Substitutions in a minibinder against a hemerythrin-like protein

The target is a hemerythrin-like domain-containing protein from Streptosporangiales.

Target sequence: MTDGQRLVAWGDELVKLHDGFRRDLAALRESRLEAADLRTHCLAFCDALHLHHEGEDGALFPHLGTEHPELAAALARLRAEHQVVARLMNEIRTCLAAGDGVRAELDRLATELEAHLDYEEEQLVPILNRMRTLPEGV

Starting binder sequence: SRRRRERFKKAVGDLKFQARMERLVEDVIEALRENGAPRMSPEEREELAARLVRERAPGDISIEIARRMTRIVLFRQ

The two are predicted to dock like this:
């Protein structure tokens, strides 16, 4: 039996969010959706992933860089990988706007995103899990 | 310091928001299943999903975010 309150382990929360992106991208790659439905879901996925990376680049990574100078190289690589992912998502948006298929582009995104998420979790989750807070406190 | 605490709150605030939206999507998917969504027309399912997202989302969530959450619900279902 637990002690009655649970701390928020922010690394575990990051992994849960990342697993959602992994699941959604895999489903997009395997879908047999009509073109209009595929476009709608691909754009929603790309928008959600973009927002996630914006939050990391704008707030989480700056905080981690200040509190953990030893992460400087890892954070720089992660920011560079966000640019690669953003470029791939823009290629997907361009293909969808032209009415073209996106299978090759989704496969390239999956390869890059899976490696990116694995590296980010390897580097950040242990430190994020030391940032434990009660749910109502931060 | 006050500045450090404010930076920390911002850093985890995005994670909190995203985690809450993920839970909302999961909750709506389960509610759809409980209401017999597989037997509904696509249009009925979309309308119900949108209503459930609106009912369960925080009151200050934007229309654009609510629409995106509805699309994600329908895709994952």
């Amino acid at each position: 039996m637990t002690d009655g309150q649970r701390l928020v382990a922010w690394g575990d929360e990051l992994v849960k969010l990342h697993d959602g992106f992994r699941r959604d991208l895999a489903a997009l790659r395997e879908s047999r959706l009509e073109a209009a439905d595929l476009r709608t879901h691909c754009l929603a996925f790309c928008d959600a992933l973009h927002l996630h990376h914006e939050g990391e680049d704008g707030a989480l990574f700056p905080h981690l860089g200040t509190e953990h100078p030893e992460l400087a190289a890892a954070l720089a690589r992660l920011r560079a990988e966000h640019q690669v992912v953003a470029r791939l998502m823009n290629e997907i948006r361009t293909c969808l706007a032209a009415g073209d298929g996106v299978r090759a582009e989704l496969d390239r995104l999956a390869t890059e995103l899976e490696a990116h998420l694995d590296y980010e979790e390897e580097q950040l989750v242990p430190i994020l899990n030391r940032m434990r807070t009660l749910p109502e406190g931060v | 310091s006050r500045r450090r605490r404010e930076r920390f709150k911002k850093a985890v605030g995005d994670l909190k928001f995203q985690a809450r939206m993920e839970r909302l999507v999961e909750d709506v998917i389960e509610a759809l299943r409980e209401n017999g969504a597989p037997r509904m027309s696509p249009e009925e399912r979309e309308e119900l999903a949108a209503r459930l997202v609106r009912e369960r989302a925080p009151g200050d969530i934007s229309i654009e975010i609510a629409r995106r959450m509805t699309r994600i619900v329908l895709f994952r279902q």

Every structure and binding outcome here is predicted by computer rather than measured.

1. If the R7M+L15F+R68F+R71E variant were built, would it be expected to beat the starting binder, our first working design? Result: Probably not; it would fall far short. In the starting binder's first helix, R7 bonds to target H63 and E67, and L15 rests on target W10 and L14. In its third helix, R68 lies against target A44 and D47, and R71 against T40. The variant cannot be placed reliably on the target, and no single substitution can be blamed.

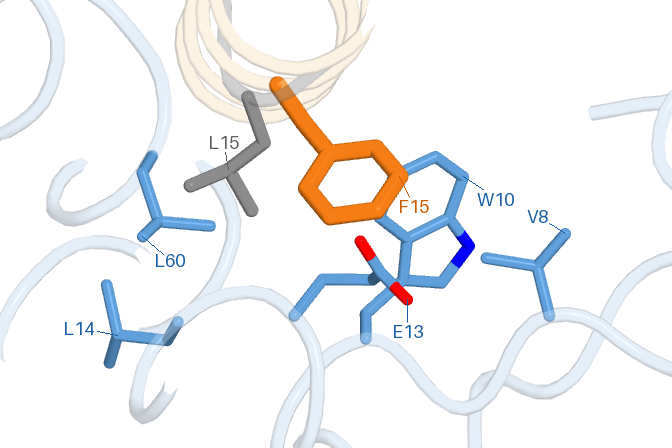
L15F, laid onto the earlier design's pose near target W10, L14 and L60, with the old side chain gray, the new one orange and target residues blue. In every panel, a dashed line is a polar contact in that particular model; the text counts only contacts that most of the models share.

2. How does L15Y alter the modelled interaction with the target? Result: It is greatly diminished. Leucine sits against the target's nonpolar W10 and L14, whereas tyrosine yields no dependable binding geometry. Its rigid ring and polar hydroxyl may both be hard to accommodate there.

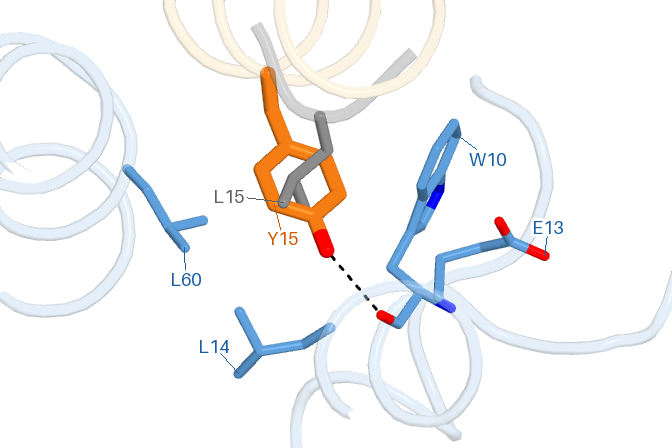
L15Y beside target W10, E13, L14 and L60.

3. Is the R68K variant predicted to bind worse than the working design? Result: Yes, it is worse. Arginine lies against target A44 and D47, but lysine makes no lasting contact. Both are positive, so the difference probably comes from arginine's reach and its broad, flat tip.

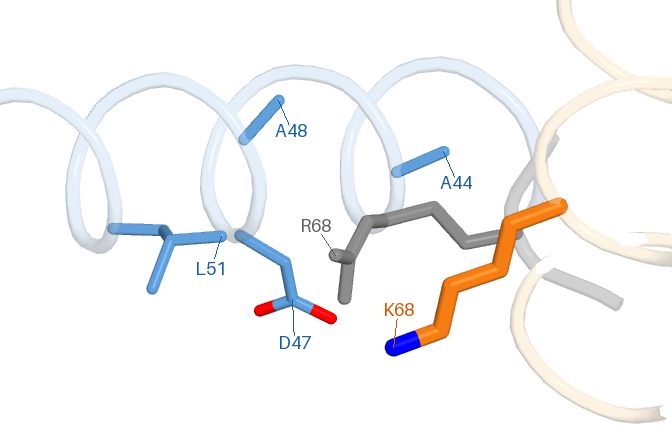
R68K with target A44, D47, A48 and L51.

4. Is V12A, in the first helix, favourable or unfavourable for predicted binding? Result: Unfavourable. Valine touches target W10 and V138, while alanine reaches only W10. Binder A11 picks up target A59, but binder R7 loses its salt bridge to E67 and binder D14 leaves G55. The smaller side chain may let the helix settle differently.

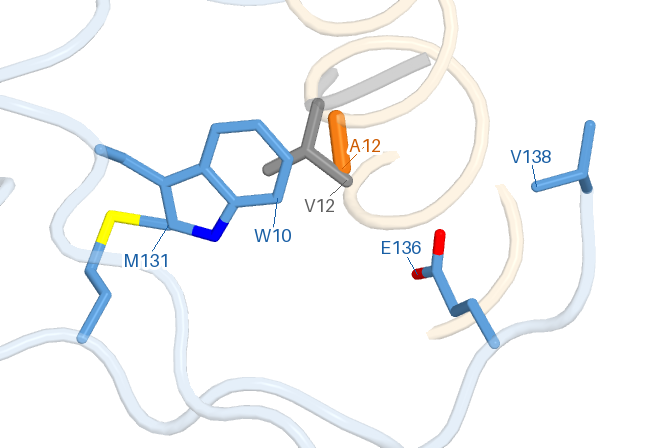
V12A with target W10, M131 and V138.

5. Does Q18S improve the computed recognition of the target? Result: No, recognition worsens sharply. From the first helix, glutamine contacts target L17 and H52 and hydrogen-bonds to the histidine. Serine keeps only L17. Although also polar, it is apparently too short to reach H52.

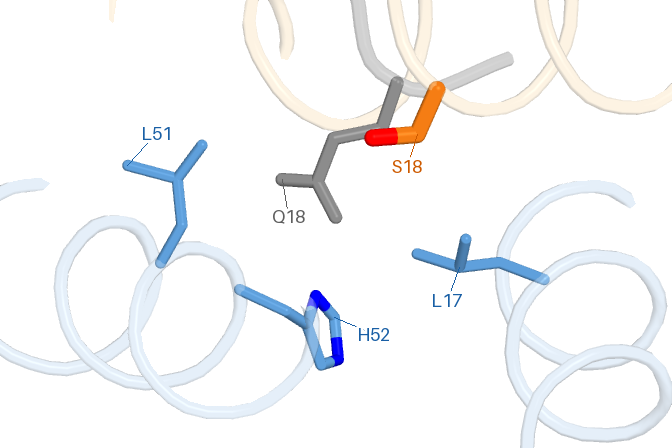
Q18S with target L17, L51 and H52.

6. If the R71Q variant were made, would we expect it to outdo the working design? Result: Most likely, yes. Glutamine keeps arginine's contact with target T40 and adds a backbone hydrogen bond with H41, while binder R68 now also touches target A48. The arginine had no salt bridge to lose, and a shorter, neutral side chain may seat the third helix more closely. R71Q is carried forward.

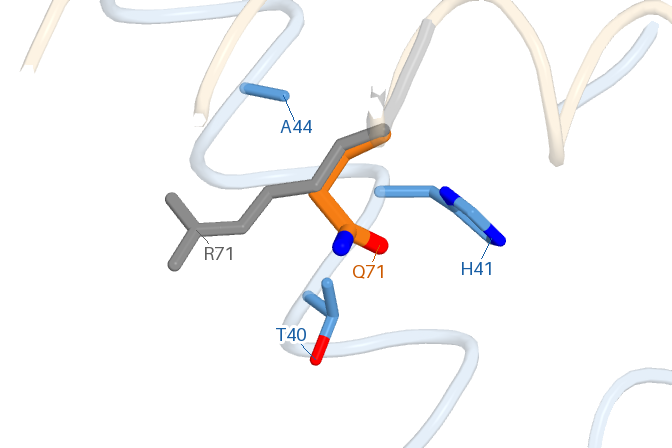
R71Q with target T40, H41 and A44.

7. What does F75N do to the predicted interaction? Result: It weakens it severely. Near the end of the third helix, phenylalanine covers target D24, A27, L28, L33 and H41. With asparagine, no convincing complex emerges. A small, polar amide is presumably a poor cover for a patch centred on alanine and leucines.

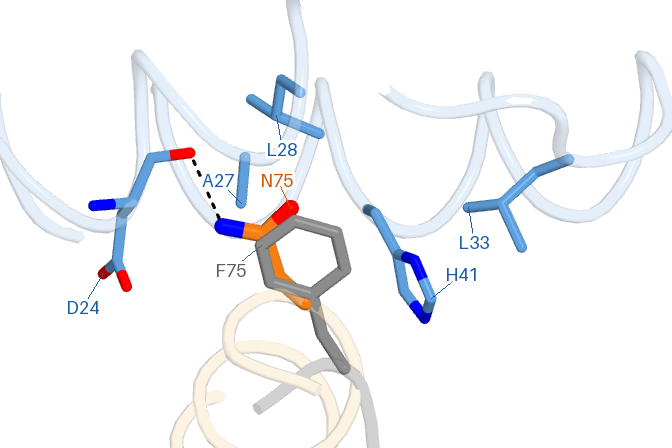
F75N with target D24, A27, L28, L33 and H41.

8. Is the A11E variant expected to be a poorer binder than the working design? Result: Yes, it is poorer. Alanine tucks against target L60 and H63, but glutamate finds no stable partner. Nearby, binder R4 and R7 lose their salt bridges to target E67, and R7 its hydrogen bond to H63. A longer, charged side chain probably displaces this end of the first helix.

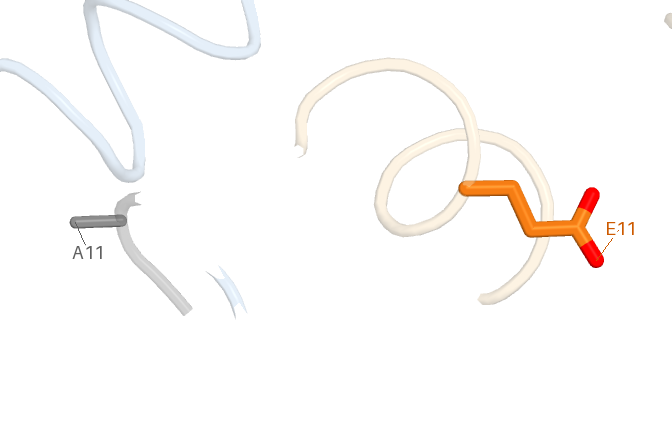
A11E, with the old binder laid onto the new pose and no target residue close enough to be drawn.

9. Does V12K count for or against binding in the prediction? Result: Strongly against. Lysine touches target W10, as valine does, and binder K10 gains a hydrogen bond to the backbone of target G58. However, binder R7 loses its bonds to H63 and E67, and binder L15 leaves target L14. As with alanine, replacing this valine seems to disturb how its neighbours sit.

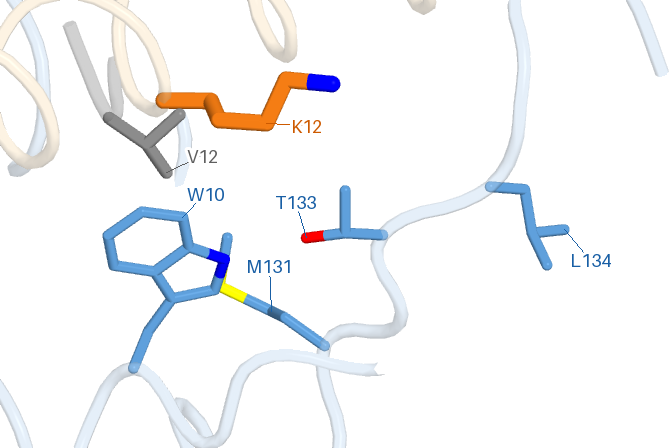
V12K with target W10, M131, T133 and L134.

10. Does F75M bring better modelled recognition of the target? Result: No; recognition is essentially unaffected. Methionine holds on to target D24, L28 and H41 but gives up A27 and L33, and binder Q71 loses its backbone hydrogen bond with H41. Set beside asparagine, this suggests that position 75 needs nonpolar bulk but can do without a ring. The working design keeps F75.

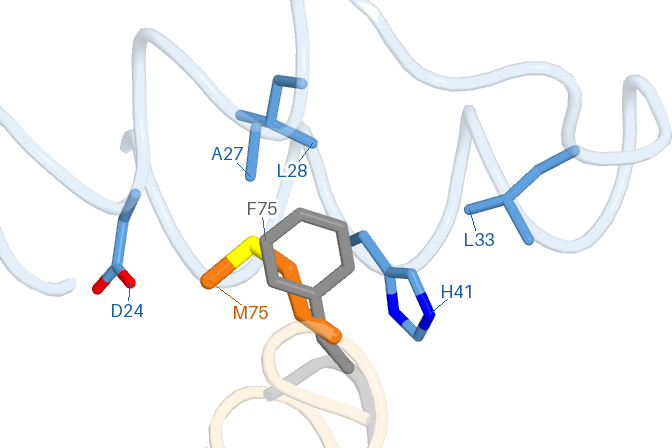
F75M with target D24, A27, L28, L33 and H41.

11. Would a D14H+I72Y+L74Q+F75Y variant be predicted to surpass the working design? Result: Probably not; it would trail by a wide margin. Binder H14 adds target H52 to aspartate's G55 contact. Y72, replacing an isoleucine that only grazes target A48, meets A44 and hydrogen-bonds to D24. Position 74 remains marginal, and Y75 loses D24 and L33. Binder R7 and Q18 also lose their hydrogen bonds to target H63 and H52. These losses may outweigh the gains, but no substitution's share can be separated out.

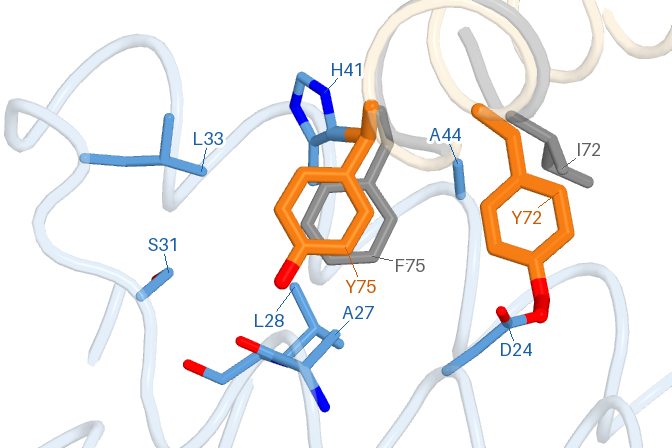
F75Y and I72Y with target D24, A27, L28, H41 and A44.

12. How does R4Y change the computed interaction? Result: The interaction is diminished. At the start of the first helix, arginine forms a salt bridge with target E67. Tyrosine touches E67 and H63, and binder F8 gains target R132, but the charge pair is gone. The extra contact evidently does not replace it.

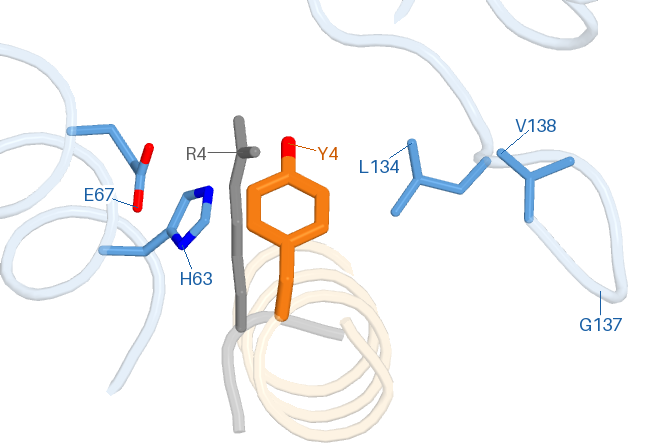
R4Y with target H63, E67 and L134.

13. Is F8M+V12I+Q18V+R68K predicted to be weaker than the working design? Result: Yes, far weaker. In the working design, F8 rests on target H63 and M131, V12 on W10, Q18 on L17 and H52, and R68 on A44, D47 and A48. The variant has no reliable pose to compare. R68K has already cost something alone, and valine cannot supply Q18's side-chain hydrogen bond, but the cause here remains unresolved.

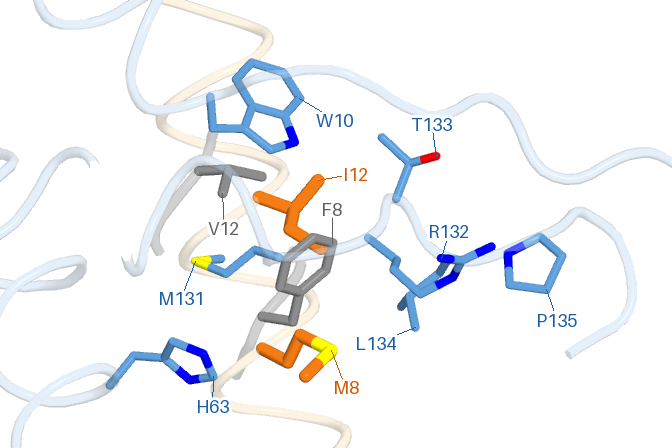
F8M and V12I with target W10, H63, M131 and T133.

14. Is D14F expected to be favourable or unfavourable for binding? Result: Highly favourable. Aspartate touches only target G55, whereas phenylalanine spreads over G55, E56 and L60. Binder L15 gains target L60 and M131, and binder R7 gains P62. Glycine leaves room for a ring, and removing a negative charge near target E56 probably helps too. The gain comes even though R7 loses its bonds to H63 and E67 and V12 leaves W10, so those contacts are not indispensable. D14F joins the working design.

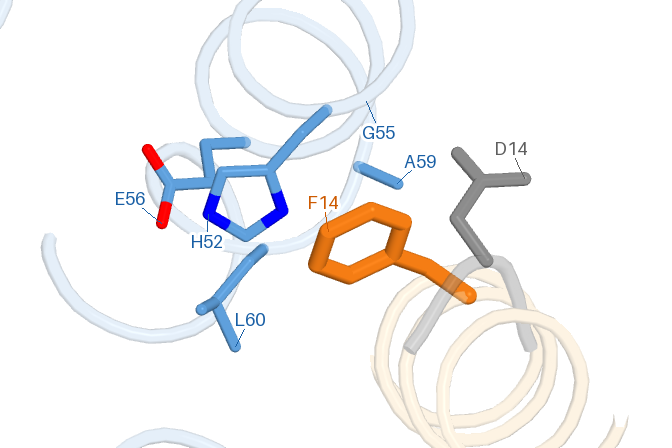
D14F with target H52, G55, E56, A59 and L60.

15. Does L15M+K16E+F17M+Q18F improve predicted recognition? Result: No, recognition worsens. Binder M15 keeps target W10 and L60 but loses M131, and E16 touches W10 as lysine did. M17 gives up a faint contact with target L51. F18 adds L51 to the L17 and H52 contacts but cannot keep glutamine's hydrogen bond. That loss echoes Q18S, though here it is only one possible cause.

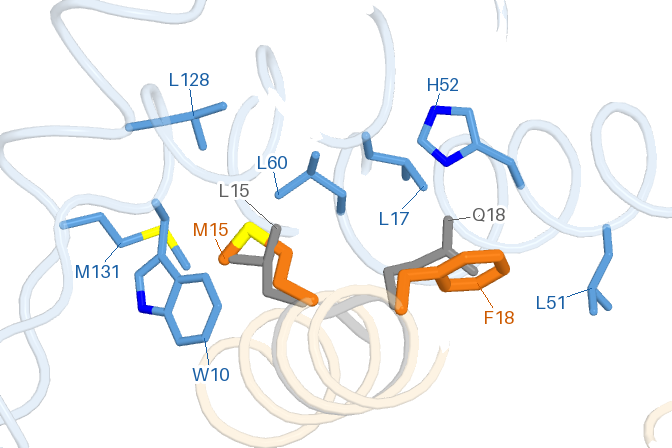
L15M and Q18F with target W10, L17, H52, L60 and M131.

16. If E22S+V25K+I72L+F75L were built, would it be expected to beat the working design? Result: Most likely, yes. Binder S22 keeps glutamate's contact with target L17, and K25 forms a salt bridge to target D24 where valine made no steady contact. L72 settles on target A44 and F45, improving on isoleucine's glancing contacts, while L75 retains phenylalanine's partners except L33. Elsewhere, binder R23 pairs with target E13, and binder E26 with target R23. Better charge pairing and nonpolar fit are plausible reasons, but the credit belongs to the set, which is carried forward whole.

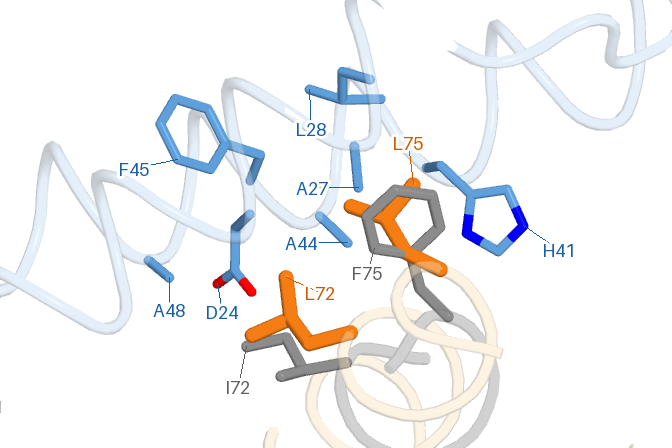
F75L and I72L with target D24, A27, L28, H41, A44 and F45.

17. What effect does R5K+L15K+R23L+L72A have on the modelled interaction? Result: It is drastically reduced, and no trustworthy pose remains. Binder R5 has no steady partner to lose. L15K, however, puts a charge where leucine meets target W10, L60 and M131. R23L removes the partner of target E13, and L72A shortens the side chain resting on target A44 and F45. Any of these could contribute.

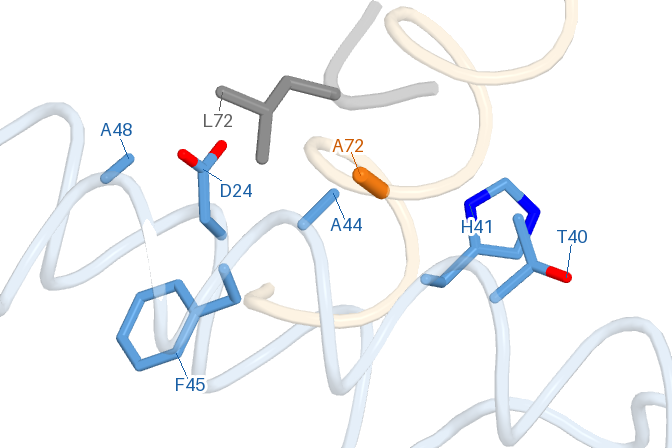
L72A, laid onto the earlier design's pose near target H41, A44, F45 and A48.

18. Is the S22Y variant computed to bind worse than the working design? Result: No, it is about equivalent. Tyrosine keeps serine's contact with target L17, adds target K16 and hydrogen-bonds to target R23. The contacts do not explain why this brings no gain. The working design keeps S22.

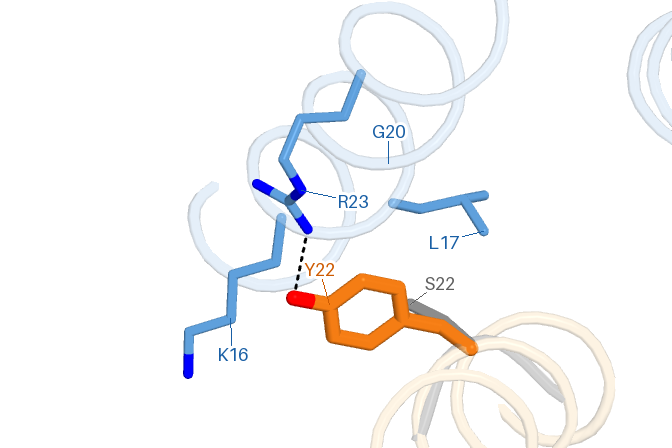
S22Y with target K16, L17, G20 and R23.

The best design overall is variant 16, which carries D14F+E22S+V25K+R71Q+I72L+F75L and is predicted to bind far better than the starting binder.

Final binder sequence: SRRRRERFKKAVGFLKFQARMSRLKEDVIEALRENGAPRMSPEEREELAARLVRERAPGDISIEIARRMTQLVLLRQ

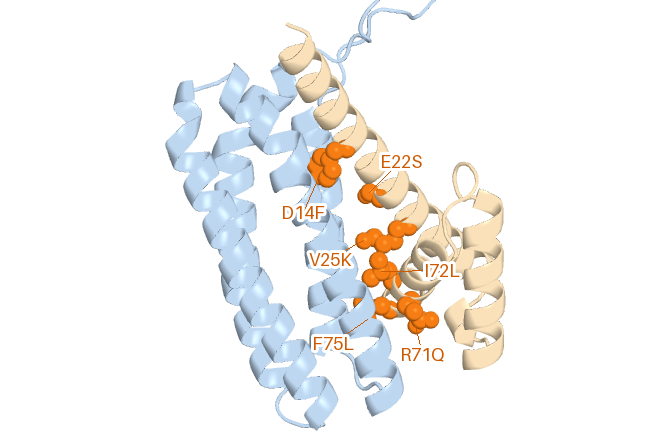
The final complex, with the target pale blue, the binder pale orange and the side chains that differ from the start as orange spheres.

What does this target want from a binder? Along the first helix, the predictions favour a nonpolar face: F8 against target H63 and M131, a small A11 against L60 and H63, an aromatic F14 over G55, E56 and L60, and L15 against W10, L60 and M131. Polar side chains flank it, with R4 pairing with target E67 and Q18 long enough to hydrogen-bond to H52. Position 22 accepts serine or tyrosine. Binder R23, K25 and E26 complement target E13, D24 and R23 respectively, though those pairs were never tested singly.

Along the third helix, the predictions favour arginine at 68 beside target D47, neutral glutamine at 71 beside T40 and H41, and a sizeable nonpolar residue at 75 by L28, whether phenylalanine, methionine or leucine. Leucine at 72 fits against target A44 and F45, although it arrived as part of a set.

The predictions argue against glutamate at 11, alanine or lysine at 12, tyrosine at 4 or 15, serine at 18, lysine at 68 and asparagine at 75. They favour side chains matched to the local shape and charge, since added contacts alone do not reliably improve a design.